# Questioning a Minibinder, Mutation by Mutation

The target is an archaeal Roadblock/LAMTOR2 domain-containing protein.

Target sequence: MSMTDFKKNIIEILSQTVEAGAEGVVVVSPSGFPVLSYGAIDESDREAATVFSVSLTNLSLDEEFSNNLSFLLGKKATIGTPWISGLGFRYGGSFYIGAYVRGYSLLAVLEKVEKVSSVRAALMRSVGSIVTLFGEIAM

Starting binder: MEAVKKVIKELEKEIKKPISFEIEDGIIWVYIDGELATFLETEGKSEEIIAKFIRFLVNFVMSLEQ

Predicted starting complex, target first:
Amino acid sequence: MSMTDFKKNIIEILSQTVEAGAEGVVVVSPSGFPVLSYGAIDESDREAATVFSVSLTNLSLDEEFSNNLSFLLGKKATIGTPWISGLGFRYGGSFYIGAYVRGYSLLAVLEKVEKVSSVRAALMRSVGSIVTLFGEIAM
Amino acid sequence: MEAVKKVIKELEKEIKKPISFEIEDGIIWVYIDGELATFLETEGKSEEIIAKFIRFLVNFVMSLEQ
Repeated sequence: MSMTDFKKNIIEILSQTVEAGAEGVVVVSPSGFPVLSYGAIDESDREAATVFSVSLTNLSLDEEFSNNLSFLLGKKATIGTPWISGLGFRYGGSFYIGAYVRGYSLLAVLEKVEKVSSVRAALMRSVGSIVTLFGEIAM
Repeated sequence: MEAVKKVIKELEKEIKKPISFEIEDGIIWVYIDGELATFLETEGKSEEIIAKFIRFLVNFVMSLEQ
């Protein structure tokens, strides 16, 4: 897959979340760096995405947190387990929905809180596609 | 919802800010200082698990503070 085709595919995926009602979406790599965005994303939004990514990565490596979560659920689990989907949070006066899968983070900035359900659904579909596409170019 | 009400009262004391919630269409919407702070889907979760997730989410949101 060419880099041009890769970028086109990523933007198409991200556009679905903006069409669902988000102002914009940003992708953060497992290294904690924002790598792509679509829509109305500013530096404050990129900061929020980095903080989310780093926080979730730290929790994924936190043995005490994972043990407590696993005990609660009755099975082995970490913060990256698929049932932890679409975390809503406020940062810097803006509201975000973040998804975290296999080290990748997708963050949607949301001004219209009534769109939370549709944006969350689109984001959860998108994170799987993003992880797949990044896995293809890494091979 | 007694476990949820209990954890909300505990968190209010810990963060020293008013916390409220409402339930609509299987979602718990959590407000801190009157602003939407986070949310949690309840489907497939016991009340006890929901209360523990609310504690996690509120602590997580507060840890990101601006």

Every structure and binding effect here comes from computation rather than measurement.

## Mutant 1

Q: Is the binder mutant E35D/A37G a gain or a loss?

A: A predicted loss. Binder E35 originally forms a salt bridge with target R90, and the mutant has no reliable placement. Shorter aspartate may reach R90 poorly, or glycine may loosen the binder's third strand.

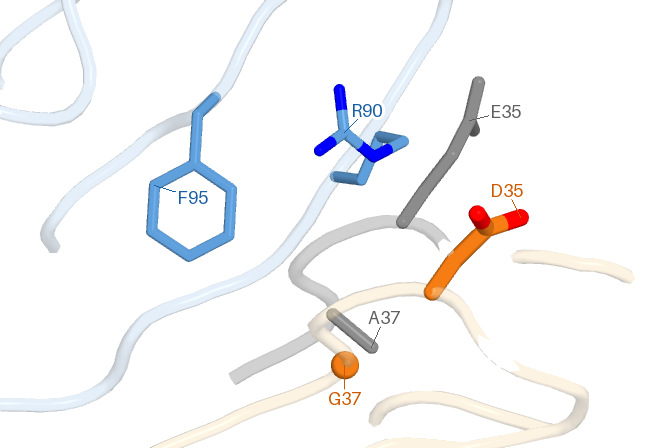
E35D/A37G near target R90 and F95, with old side chains gray, new ones orange and target residues blue. Here and below, any dashes link polar atoms that lie close in one sampled model; the discussion ignores those that don't recur across predictions.

## Mutant 2

Q: Does T38R/F39L hold the target as well as before?

A: No, its predicted grip is far weaker. In the baseline, binder T38 hydrogen-bonds to the backbone of target G88, while binder F39 nestles against target F95, I97 and V116. Leucine may underfill that hydrophobic patch, though the new arrangement is uncertain.

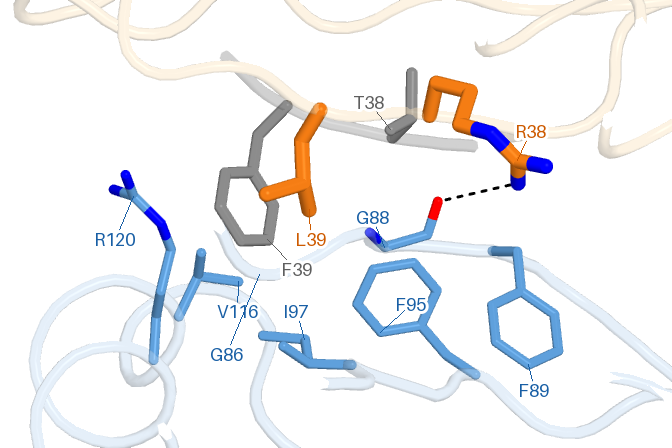
T38R/F39L near target G88, F95, I97 and V116.

## Mutant 3

Q: Would we regret ordering E35W/F39L/E41R/F56V?

A: Probably; predicted binding falls sharply, with no dependable pose. The binder gives up the acids that pair with target R90 and R120, plus two interface rings. Any of these losses could matter.

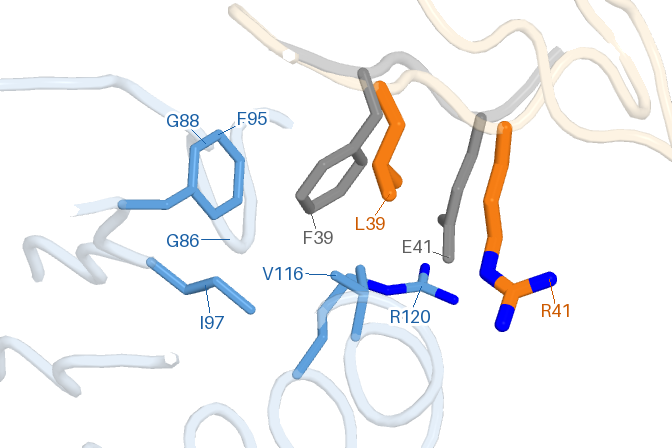
F39L/E41R overlaid on the baseline pose, near target I97, V116 and R120.

## Mutant 4

Q: Would you call E35K/A37F/F60W/L64Y a gain or a loss?

A: A loss, as modelled. Baseline F60 rests on target helix residues F52, S55 and L56, and binder L64 meets target V51, F89 and Y91. The mutant's position is unresolved, but larger rings may crowd these surfaces, and lysine may repel target R90.

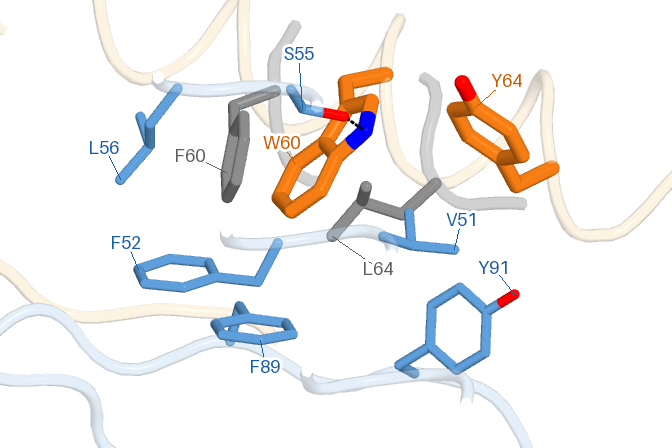
F60W/L64Y near target V51, F52, F89 and Y91.

## Mutant 5

Q: Does W29I/T38L/F39M/F56V keep its hold?

A: It is predicted to hold less well. Binder W29 and F39 ordinarily touch target V116, and binder F56 touches target F65. Their replacements may cover less surface, although no trustworthy pose confirms this.

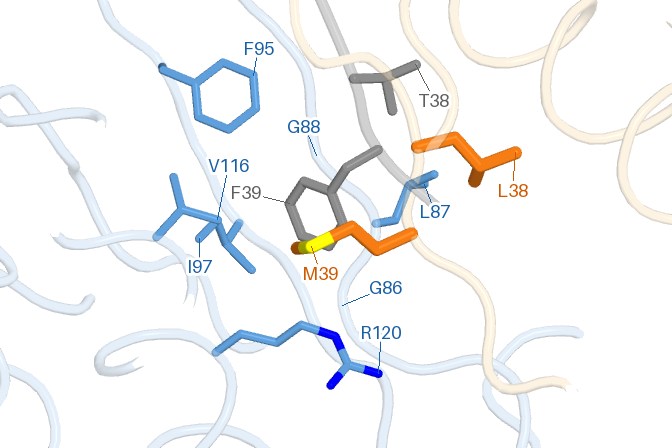
T38L/F39M near target G88, I97 and V116.

## Mutant 6

Q: Is I27V/Q66N an order we would regret?

A: Likely so; computed binding worsens. Binder I27 only grazes target S117, and binder Q66 has no lasting partner. With the mutant's placement unclear, the contacts offer no explanation.

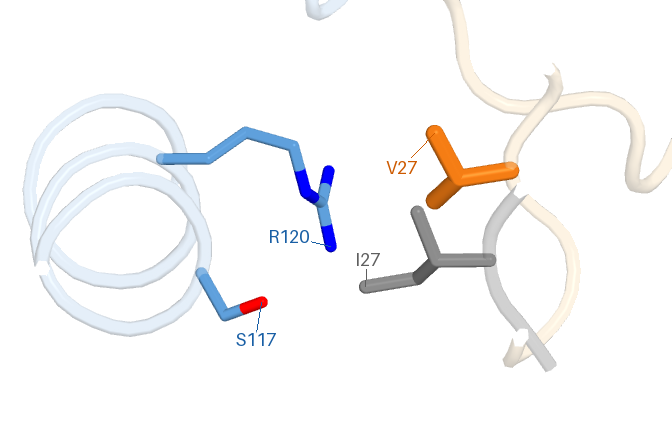
I27V near target S117 and R120.

## Mutant 7

Q: What about K17R/T38V: gain or loss?

A: A large predicted gain, and our new baseline. Binder residue 17 has no stable target contact either way. Valine gives up threonine's hydrogen bond to target G88, the binder shifts, and its A37 and F39 form backbone hydrogen bonds with target R90 and G88. Plausibly, valine favors this strand pairing, though neither mutation is tested alone.

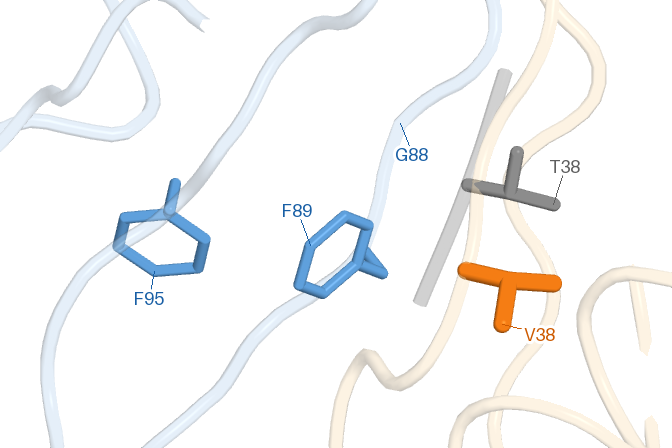
T38V near target G88, F89 and F95.

## Mutant 8

Q: Does F39Q/G44M/L57V/F60M hold on as well as this baseline?

A: No, far less well in the prediction, which finds no convincing pose. Baseline F39 and F60 both touch target F89, while binder L57 meets target L87. Polar glutamine and smaller side chains probably erode this hydrophobic cluster.

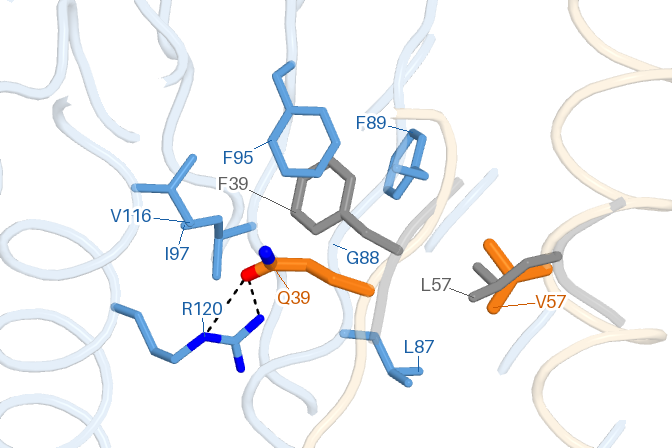
F39Q/L57V near target L87, F89 and I97.

## Mutant 9

Q: Would K45I/K52H be a regrettable order?

A: Probably; expected binding is much worse. Binder residue 45 trades a hydrogen bond to the backbone of target S85 for contact with target W83. Binder residue 52 keeps target F65 but loses N68. Isoleucine's side chain cannot donate a hydrogen bond, which may be part of the cost.

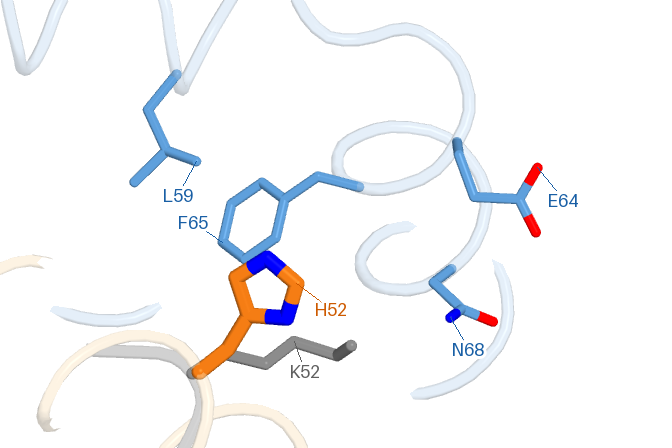
K52H near target E64, F65 and N68.

## Mutant 10

Q: Is V38A/E41V/S46T/F53Y a gain or a loss, in your view?

A: A computed gain, so it becomes the baseline. Binder V41 retains the backbone bond to target G86, while binder E43 takes over the salt bridge with target R120. Binder T46 settles against target L72, and binder Y53 adds target I84. The extra packing may help, but credit cannot be divided.

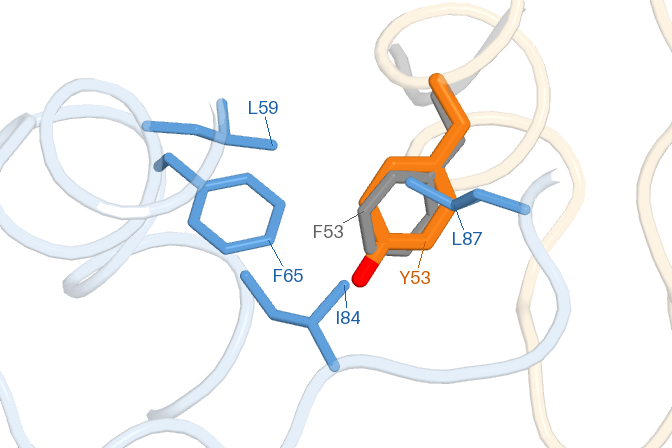
F53Y near target L59, F65, I84 and L87.

## Mutant 11

Q: Does E43R/F56L grip as firmly as before?

A: No, modelled binding drops steeply, leaving the pose in doubt. Arginine puts a like charge where binder E43 pairs with target R120. Leucine may also fail to span target F52, S55, L56, L59 and L87 as binder F56 does.

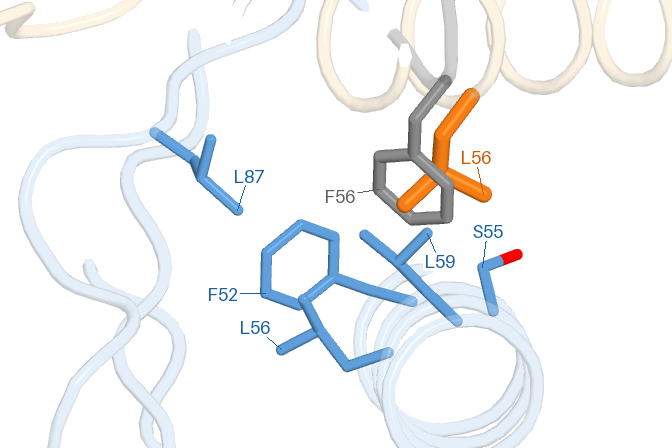
F56L near target F52, S55, L56, L59 and L87.

## Mutant 12

Q: Would you be sorry to order A37D/L64I?

A: Not really; predicted binding is about the same, and the baseline stays. Binder D37 keeps its backbone bond to target R90 and adds a salt bridge, while binder I64 loses target V51. The effects may cancel, or both may be small.

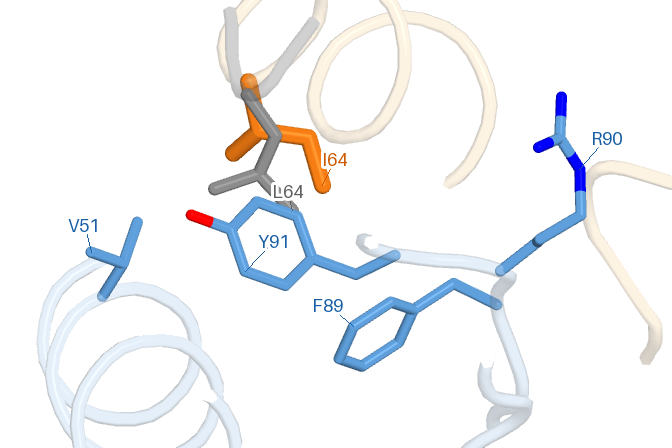
L64I near target V51, F89 and Y91.

## Mutant 13

Q: Does L36E/Y53R come out a gain or a loss?

A: Seemingly neither; the prediction is a wash, so we keep the baseline. Binder E36 loses contact with target F95. Binder R53 bridges to target E63 but leaves target L59, F65 and I84. The new charge pair may offset lost packing, though contacts change elsewhere too.

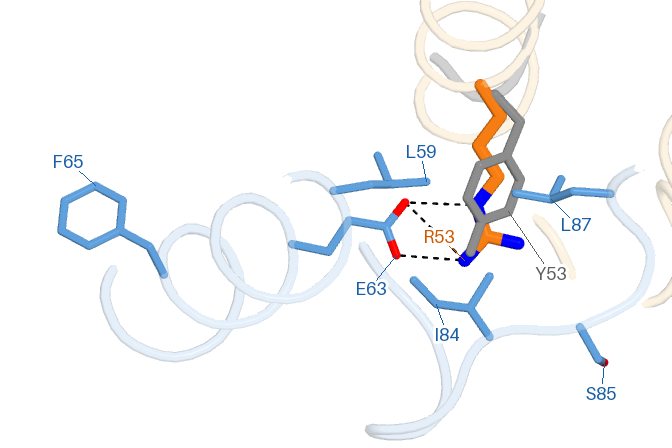
Y53R near target L59, E63 and L87.

## Mutant 14

Q: Can L36Y/A37G/F56Y/L64D hold on just as well?

A: No, it is expected to bind far more weakly. No clear pose emerges, but aspartate would bring charge against target V51, F89 and Y91, and glycine may destabilize the binder's paired strand.

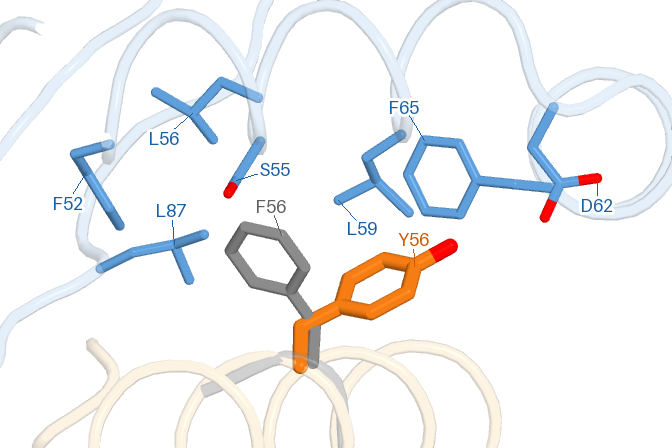
F56Y overlaid on the baseline pose, near target F52, L56, L59 and L87.

## Mutant 15

Q: Any regrets if we order W29Y/I49E?

A: No, predicted binding improves, and this becomes the baseline. Binder Y29 keeps target V113 but releases V116, and binder E49 leaves target F65 and L72. Meanwhile, binder L36 gains target V113, and binder K52 switches its salt bridge from target E64 to E63. The benefit may therefore be indirect.

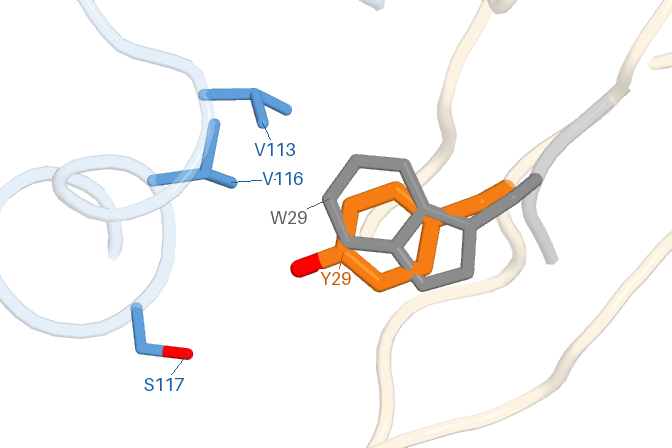
W29Y near target V113, V116 and S117.

## Mutant 16

Q: Does E35D/Y53D preserve the baseline's hold?

A: No, the computed hold is much poorer, with no settled placement. Binder Y53 lies against target L59, I84 and L87 and hydrogen-bonds to target E63. Aspartate would sacrifice that packing and could repel E63, while E35D may weaken the bridge to target R90.

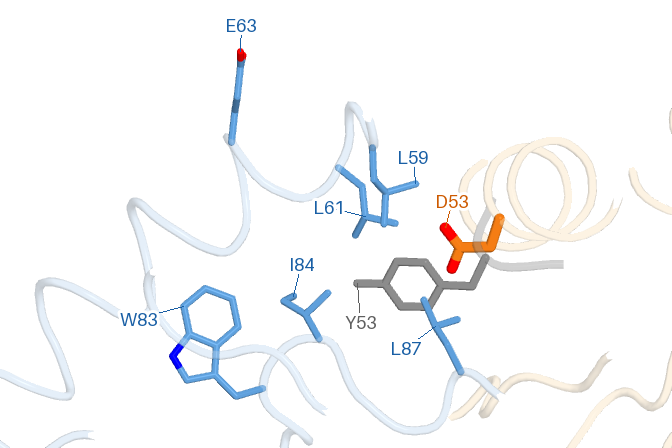
Y53D near target L59, E63, I84 and L87.

## What the target wants

The best design is mutant 15, carrying K17R/W29Y/T38A/E41V/S46T/I49E/F53Y. It is predicted to bind far better than the start, with a confidently modelled interface.

Final binder: MEAVKKVIKELEKEIKRPISFEIEDGIIYVYIDGELAAFLVTEGKTEEEIAKYIRFLVNFVMSLEQ

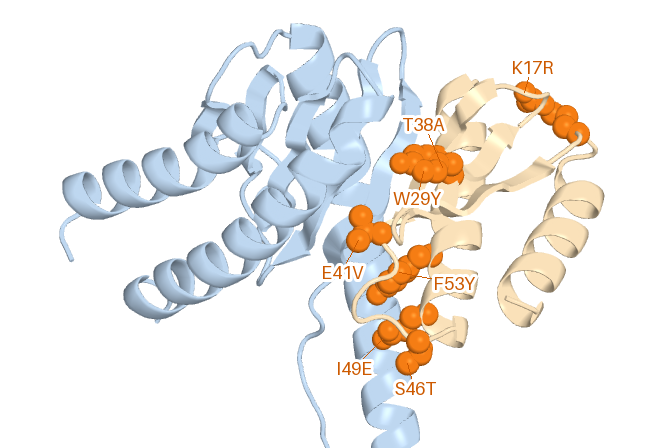
The final complex, with the target pale blue, the binder pale orange and side chains that differ from the start as orange spheres.

The predictions favor a binder strand whose residues 37, 39 and 41 pair backbone to backbone with target R90, G88 and G86, with small, nonpolar valine or alanine at binder position 38.

They also favor hydrophobic cover: binder F39 over target F95, I97 and V116; binder F56, L57 and F60 between the target's helix and its L87 and F89; and leucine or isoleucine at binder position 64 beside target Y91.

Around this core, the modelled interface pairs binder E35 and E43 with target R90 and R120, binder K45 with the backbone of target S85, and binder K52 and Y53 with target E63. Arginine also appears tolerated at binder position 53.

The predictions discourage replacing binder E35, F39, F56 or F60, removing both K45 and K52, or introducing glycine at 37 or aspartate at 53 or 64. Each warning comes from combined mutations, so individual blame remains an inference.